Nanobody mutations against an Escherichia coli SAVED domain

The target was a SAVED domain-containing protein from Escherichia coli, of which the sequence below may be a single domain. The site comprised a β-strand, a neighbouring helix and nearby loops, and the binder was a nanobody (VHH). All structures and outcomes here were computed, and none was tested experimentally.

Target sequence: MPSNNEGVIGLAISFTMEILERDLPTEFVGHTLHVQLNTGFRFDNLPEEEEQEKIVKKLSYIIAELKKQADEVHLFISAQASVIVRLGSLYQEGLHGAINVWHWNSIANCYEWYLKITSKDLY

Starting nanobody: EVKLVESGGGLVQPGGSLRLSCAASGSILNFILIGWYRQTPGKQRDLVATIFSEGITIYGDSVKGRFTISRDNTKNTVYLQMNSLKPEDTAVYYCYGLATNPRRYWGQGTQVTVSS

Computed backbone of the complex, before any changes:
Amino acid sequence: MPSNNEGVIGLAISFTMEILERDLPTEFVGHTLHVQLNTGFRFDNLPEEEEQEKIVKKLSYIIAELKKQADEVHLFISAQASVIVRLGSLYQEGLHGAINVWHWNSIANCYEWYLKITSKDLY
Amino acid sequence: EVKLVESGGGLVQPGGSLRLSCAASGSILNFILIGWYRQTPGKQRDLVATIFSEGITIYGDSVKGRFTISRDNTKNTVYLQMNSLKPEDTAVYYCYGLATNPRRYWGQGTQVTVSS
Repeated sequence: MPSNNEGVIGLAISFTMEILERDLPTEFVGHTLHVQLNTGFRFDNLPEEEEQEKIVKKLSYIIAELKKQADEVHLFISAQASVIVRLGSLYQEGLHGAINVWHWNSIANCYEWYLKITSKDLY
Repeated sequence: EVKLVESGGGLVQPGGSLRLSCAASGSILNFILIGWYRQTPGKQRDLVATIFSEGITIYGDSVKGRFTISRDNTKNTVYLQMNSLKPEDTAVYYCYGLATNPRRYWGQGTQVTVSS
């Protein structure tokens, strides 16, 4: 999946609730790709285990492809816990590099800070 | 052997709509993804929207909420519905595909001009 060669790229994954422009840190406005399902935003998205597996594997692929083209990839995720955990289980530093995962502050209604995830964080 | 052919471009007023089509000469099921990029003179191509065979879609920031990408596997065609068009959307729109043989394919481009 080709893209411009960029230093820092955001990836907003909106499966359960839509991630809006105002939810993003200002430096990511105009620099974020928005991933969604053709079923829209639903708390019951991906109700079938096999469908979820296919989608999560594709997310892992998307992240790896973006990492080839950007210095940093930043994730903003609105998805079921099972999706998030399954995605994390596919992490490979050689494939994904360091991944920056943002924390949602439900009081401020914004993504506030992030964790940099590397292979050391999986031990 | 495999070709992607765009259609549906043209001149439209701000606030208007257009629907772009990208027809594949082979089976669309042979593509991991098909999508749209756009280019203005002197700039690199920007990702507009991409659709995967699994139904995942990706949108660029500037088009999210206004553009919708869809696919019709029986017609081997991917569509880009562009609503609420702005002068900033003026560009050549290219269809792009990544096939399972993992070759990359580009269409010839179709001009979209948003102007009063």

Residues are numbered sequentially along each chain, not by an antibody scheme. In the starting model, the nanobody's stretch from Gly55 in CDR2 to Asp61 in the framework formed backbone hydrogen bonds along target residues Thr32 to Asn38. Its Phe52, Glu54, Ile56 and Ile58 reached the target helix carrying Ile55, Lys58, Tyr61 and Ile62. Each mutant was made from and compared with the parent, meaning the best design up to that point. Mutations always refer to the nanobody.

1. I56Y was predicted to be strongly deleterious. In the parent, CDR2 residue Ile56 rested against target Ile55 and the stem of Lys58, whereas the mutant could not be placed on the target with confidence. A long, rigid tyrosine may not fit where the helix meets the strand.

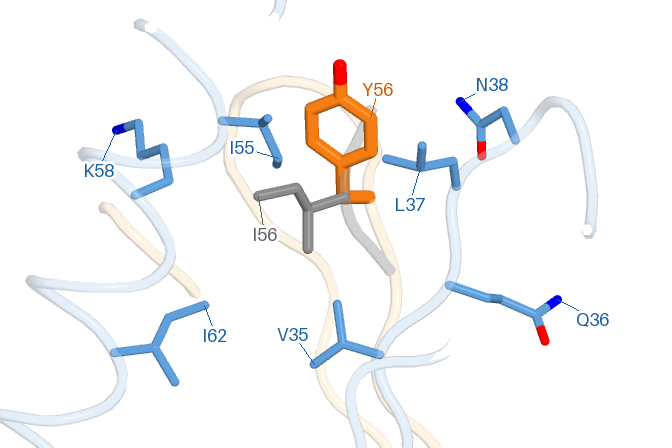
I56Y beside target Val35, Ile55 and Lys58, with the old side chain in gray, the new one in orange and target residues in blue. The close-ups each come from a single predicted structure, whose polar contacts are dashed; the text follows the consensus of the predictions, so the two can differ.

2. I56V was expected to give a much weaker binder, and it too yielded no reliable complex. Valine keeps the branching of isoleucine but is one carbon shorter, so it may have fallen short of target Ile55 and Lys58. Together with the tyrosine result, this suggested a need for a close fit as well as hydrophobicity.

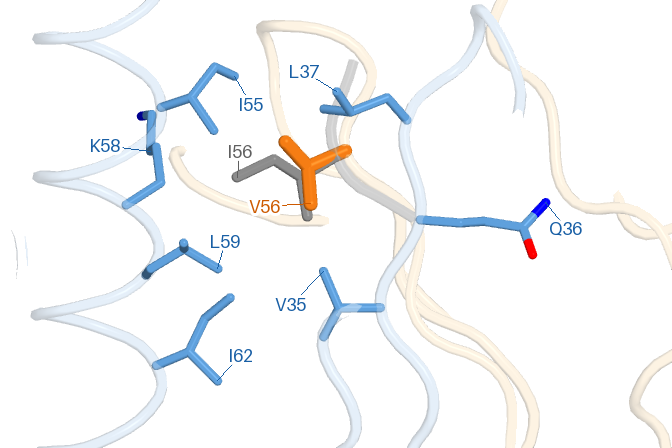
I56V among target Val35, Ile55, Lys58 and Leu59.

3. Y96R was predicted to be deleterious. Neither tyrosine nor arginine at this CDR3 position made a lasting contact with the target, so the contacts did not explain the loss.

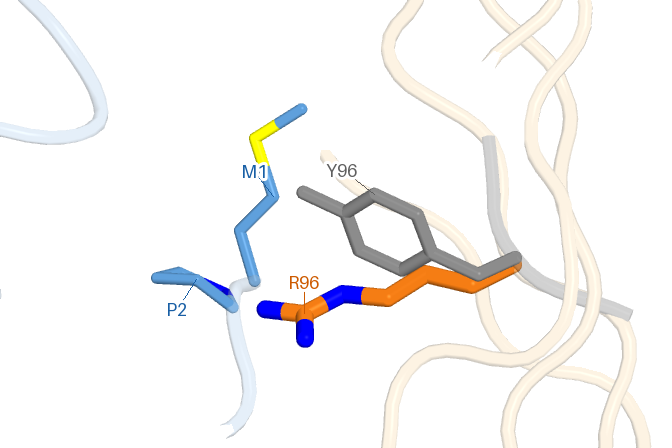
Y96R with target Met1 and Pro2.

4. The combination L29S+F52L+S53R+I58F was expected to bind far more weakly, and its placement was uncertain. In the parent, CDR2 residue Phe52 lay against target Lys58, Tyr61 and Ile62, while the nanobody's Ile58 met target Leu33, Val35 and Ile62. Its Leu29 and Ser53 had no persistent contacts. Reshaping the hydrophobic face was a plausible cause, but this mutant could not single out a mutation.

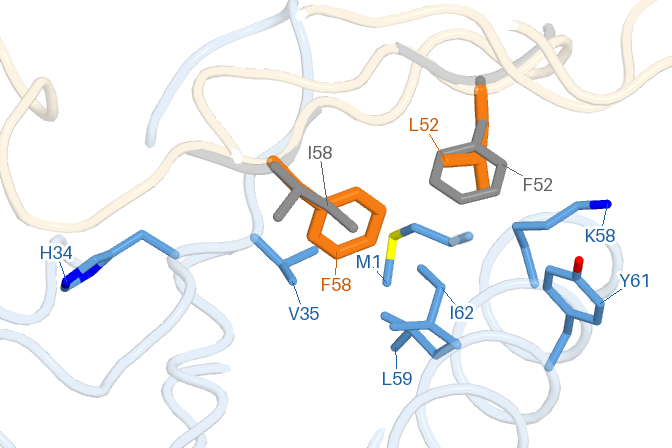
I58F and F52L, overlaid on the parent's pose, near target Val35, Lys58, Tyr61 and Ile62.

5. L98M was predicted to be neutral and was not kept. Leucine and methionine at this CDR3 position both only grazed target Tyr61, consistent with a peripheral site that accepts either nonpolar side chain.

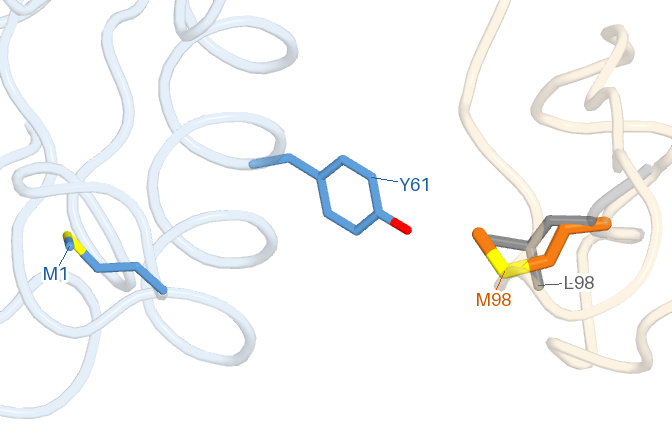
L98M with target Met1 and Tyr61.

6. For F52M+E54D+G55N+Y96R, the prediction was a much weaker binder. The nanobody's Met52 retained the helix contacts of phenylalanine, and its Asn55 kept the backbone hydrogen bond to target Asn38. The shorter Asp54, however, lost the salt bridge that glutamate had made with target Lys58 and only brushed Asn38. New contacts from the nanobody's Arg96 to target Met1, Ile32 to Tyr61 and Ser53 to Lys58 evidently did not compensate. The lost salt bridge may have contributed, but so may Y96R, already unfavorable alone.

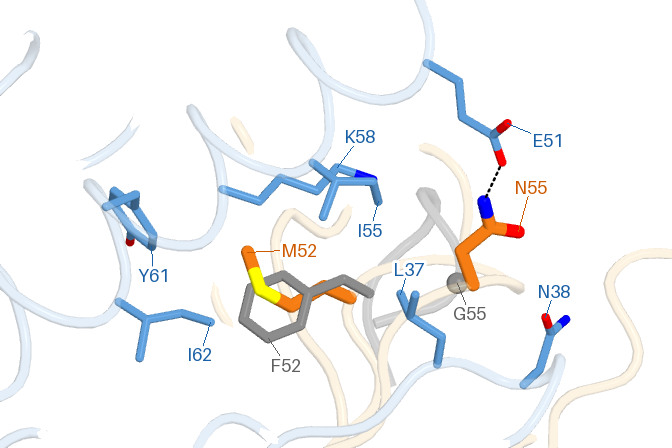
F52M and G55N near target Asn38, Lys58, Tyr61 and Ile62.

7. I32F+I58Y+Y59Q+Y96F was predicted to be highly deleterious. The nanobody shifted on the target, with its Phe32 in CDR1 reaching target Tyr61, Glu65 and Leu66, and its Phe96 meeting Pro2. Its Tyr58 lay against target His34 and Gln36, away from the hydrophobic patch that isoleucine had occupied, and its Gln59 lacked the parent's backbone bond to His34. The nanobody's Phe52 left target Lys58 and Tyr61, while its Asp61 came close to the like-charged target Glu18. The new aromatic contacts seemed to come at the expense of the original fit, though no single mutation could be blamed.

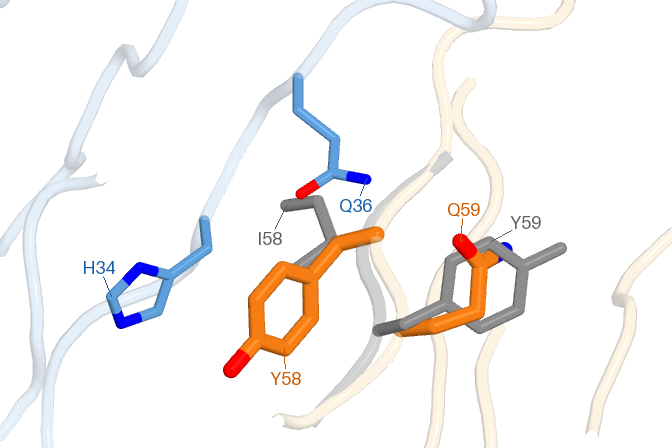
I58Y and Y59Q beside target His34 and Gln36, with the parent overlaid on the mutant's pose.

8. A far weaker binder was expected from T50D+E54Q+I56V+A99S, for which no dependable binding mode emerged. The nanobody's Thr50 and Ala99 had made no regular target contact, while E54Q removed a charge that had paired with target Lys58. I56V had been similarly damaging by itself and could account for the result, leaving the other mutations' effects unknown.

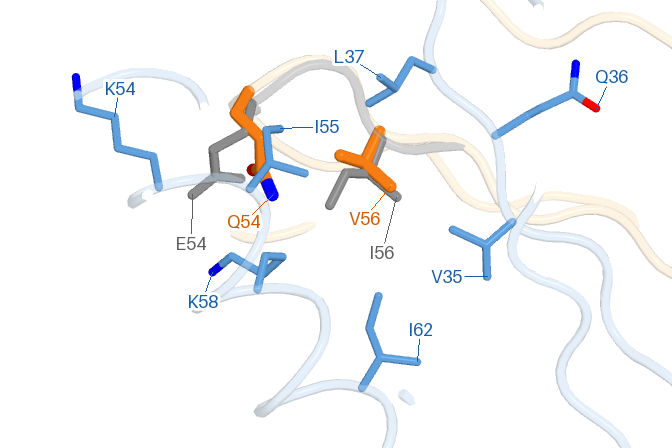
I56V and E54Q, overlaid on the parent's pose, near target Lys54, Ile55 and Lys58.

9. On its own, I58F was predicted to be strongly deleterious, with no trustworthy placement on the target. The nanobody's Ile58 had nestled against target Leu33 and Val35 on the strand and Ile62 on the helix. An aromatic ring was probably too bulky there, which would also fit the poor results of mutant 4 and the tyrosine in mutant 7.

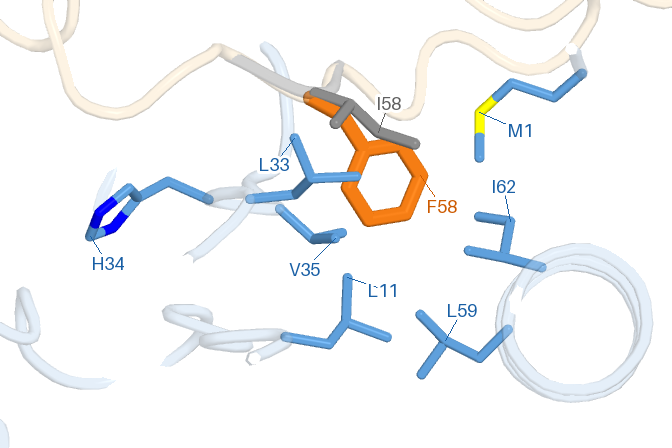
I58F, overlaid on the parent's pose, among target Leu33, Val35, Leu59 and Ile62.

10. I32E was predicted to be beneficial. Isoleucine at this CDR1 position had made only glancing contact with target Lys58, whereas glutamate formed a salt bridge with it. The gain probably came from giving the lysine's positive tip another acidic partner alongside the nanobody's Glu54. This mutant became the parent.

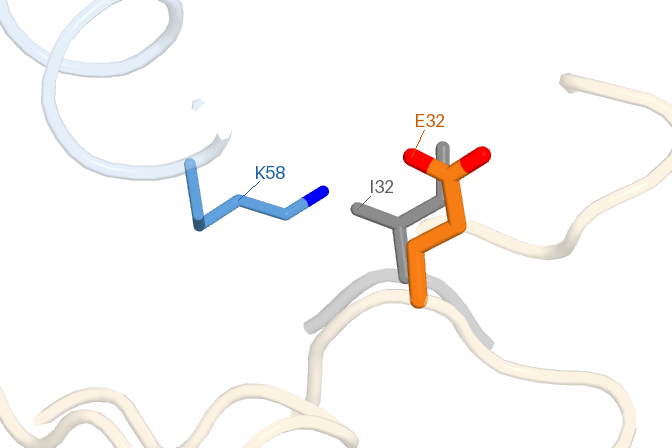
I32E with target Lys58.

11. I56D was expected to weaken binding greatly. Aspartate touched target Leu37 and hydrogen-bonded to the backbone of Asn38, but gave up the contacts of isoleucine with Ile55 and Lys58. Despite some gains elsewhere, the strand pairing loosened: the nanobody lost hydrogen bonds from Gly55 to target Asn38 and from Asp61 to target His34. A short, charged side chain apparently could not replace the nonpolar fit, even with a lysine nearby.

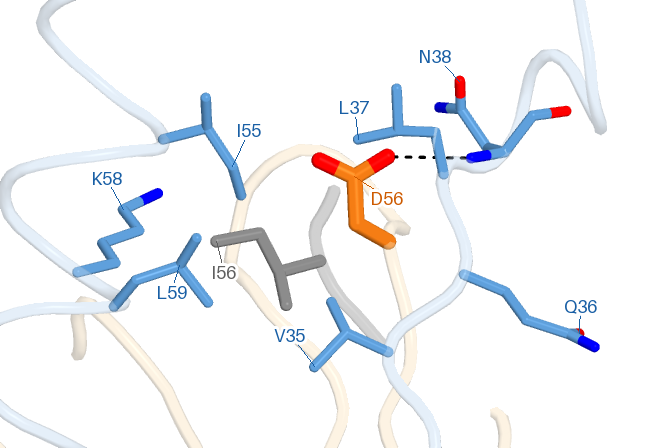
I56D near target Leu37, Asn38, Ile55 and Lys58.

12. The prediction for E54V was neutral, and the parent was retained. Valine gave up the salt bridge with target Lys58 but lay against that residue and target Ile55. The added nonpolar contact may have offset the loss, particularly with the nanobody's Glu32 now available to pair with the lysine.

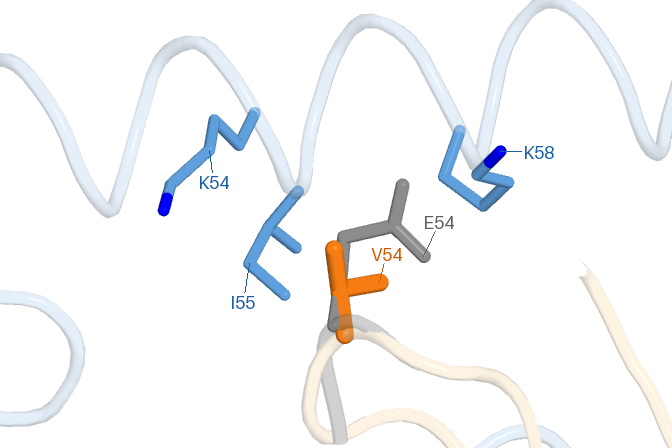
E54V beside target Lys54, Ile55 and Lys58.

13. F52G+G55H+T57I+Y96R was expected to be a stronger binder. In CDR2, His55 and Ile57 preserved the backbone bonds to target Asn38 and Gln36, respectively, and both side chains settled against Asn38. These additions came with the loss of threonine's extra hydrogen bond to target Gln36 and all the helix contacts of the nanobody's Phe52. In CDR1, Glu32 gained a backbone hydrogen bond with target Lys58, and both Glu32 and its neighbour Leu33 now met target Tyr61. Removing the phenyl ring may have let CDR1 approach the helix, while the nanobody's Arg96 made no sustained contact. The gain could not be assigned to any one mutation, and the whole set passed into the new parent.

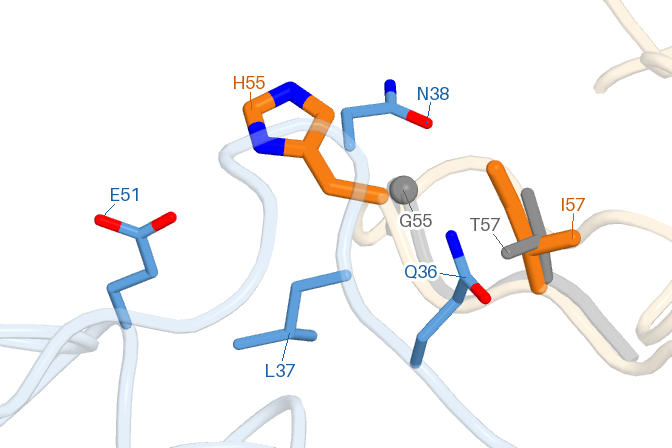
T57I and G55H along target Gln36, Leu37 and Asn38.

14. E32L was predicted to be severely deleterious. Leucine still touched target Lys58 and Tyr61, but the salt bridge and backbone hydrogen bond with the lysine were gone. The nanobody's Leu33 also lost target Tyr61, and its Ile56 lost target Val35 and Leu59, which it had reached in this parent. As with I32E, the comparison pointed to charge mattering more than nonpolar contact at this position.

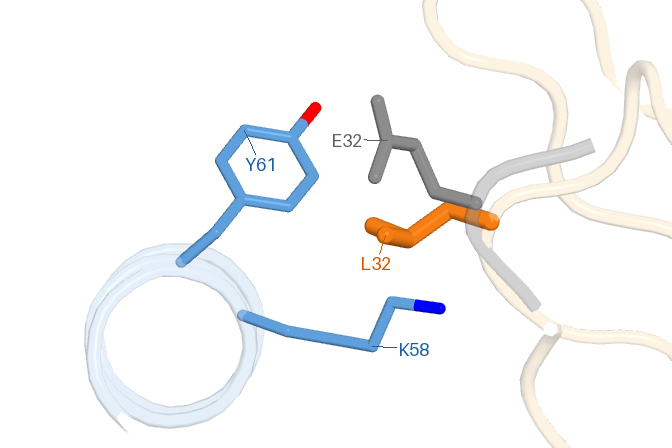
E32L beside target Lys58 and Tyr61.

15. With L33P, the nanobody was expected to be a weaker binder. Proline kept the contact with target Tyr61, but the adjacent CDR1 residue Glu32 lost its interactions with target Lys58 and Tyr61. New contacts from Leu98 in CDR3 to target Ile62, Glu65 and Gln69 did not make up the difference. Proline restricts the backbone and may have pulled the glutamate out of position.

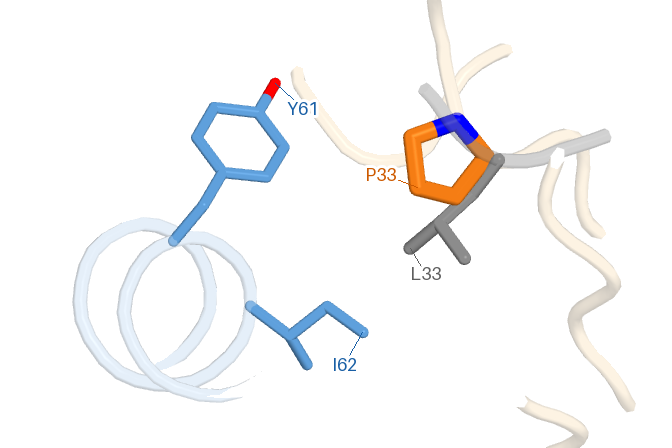
L33P near target Tyr61 and Ile62.

16. I57V was predicted to be neutral and was not carried forward. Valine maintained the backbone bond to target Gln36 and leaned on that residue instead of Asn38, while the nanobody's Asp46 picked up target Pro2. Both side chains are β-branched and suit a strand, which may explain why they were interchangeable here.

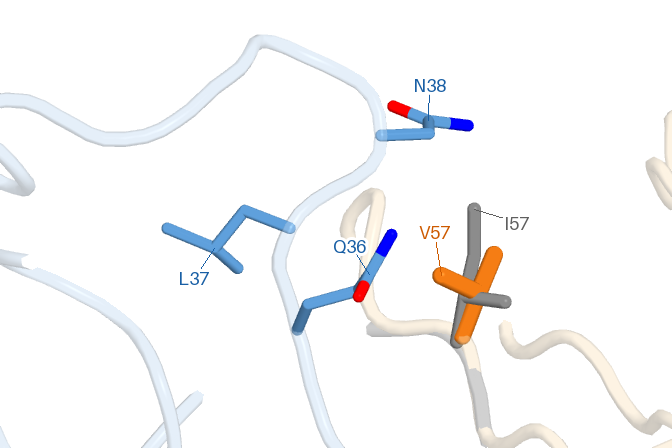
I57V along target Gln36, Leu37 and Asn38.

The best design overall was mutant 13, which differed from the start by I32E+F52G+G55H+T57I+Y96R. It was predicted to be a much stronger binder than the starting nanobody, and its interface was modelled with confidence.

Final nanobody: EVKLVESGGGLVQPGGSLRLSCAASGSILNFELIGWYRQTPGKQRDLVATIGSEHIIIYGDSVKGRFTISRDNTKNTVYLQMNSLKPEDTAVYYCRGLATNPRRYWGQGTQVTVSS

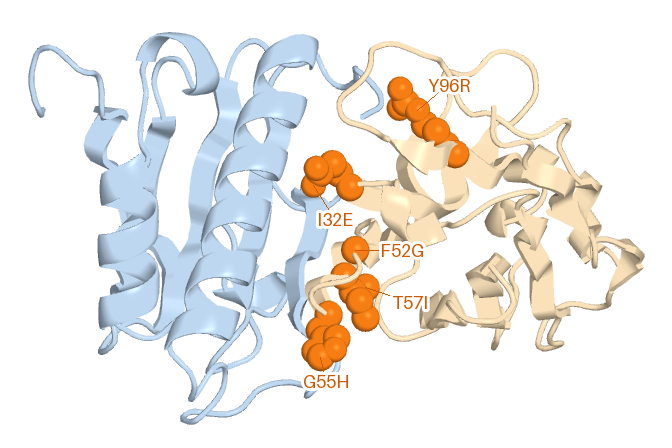
The whole final complex, with the target in pale blue, the nanobody in pale orange and side chains that differ from the start as orange spheres.

Overall, the predictions favored a binder that paired with the target strand and fitted closely against the adjacent helix. Nanobody positions 55, 57, 59 and 61 supplied backbone bonds to target Asn38, Gln36, His34 and Thr32, with either isoleucine or valine suitable at 57. The nanobody's Asp61 also bonded to the target backbone at Gly30 and His31, and its Lys64 paired with target Glu18, though neither was varied. Isoleucine was preferred at nanobody position 56, against target Val35, Leu37, Ile55, Lys58 and Leu59, and at position 58, against target Leu33 and Ile62. Target Lys58 was best served by glutamate at nanobody position 32, with the neighbouring Leu33 against target Tyr61. With that glutamate present, nanobody position 54 accepted glutamate or valine. Gly52, His55 and Ile57 in the nanobody were favored as part of a set, and its Arg96 had no demonstrated benefit of its own. The changes to avoid, by these predictions, were a larger, smaller or acidic side chain at nanobody position 56, an aromatic ring at 58, a nonpolar replacement for Glu32, and proline at 33.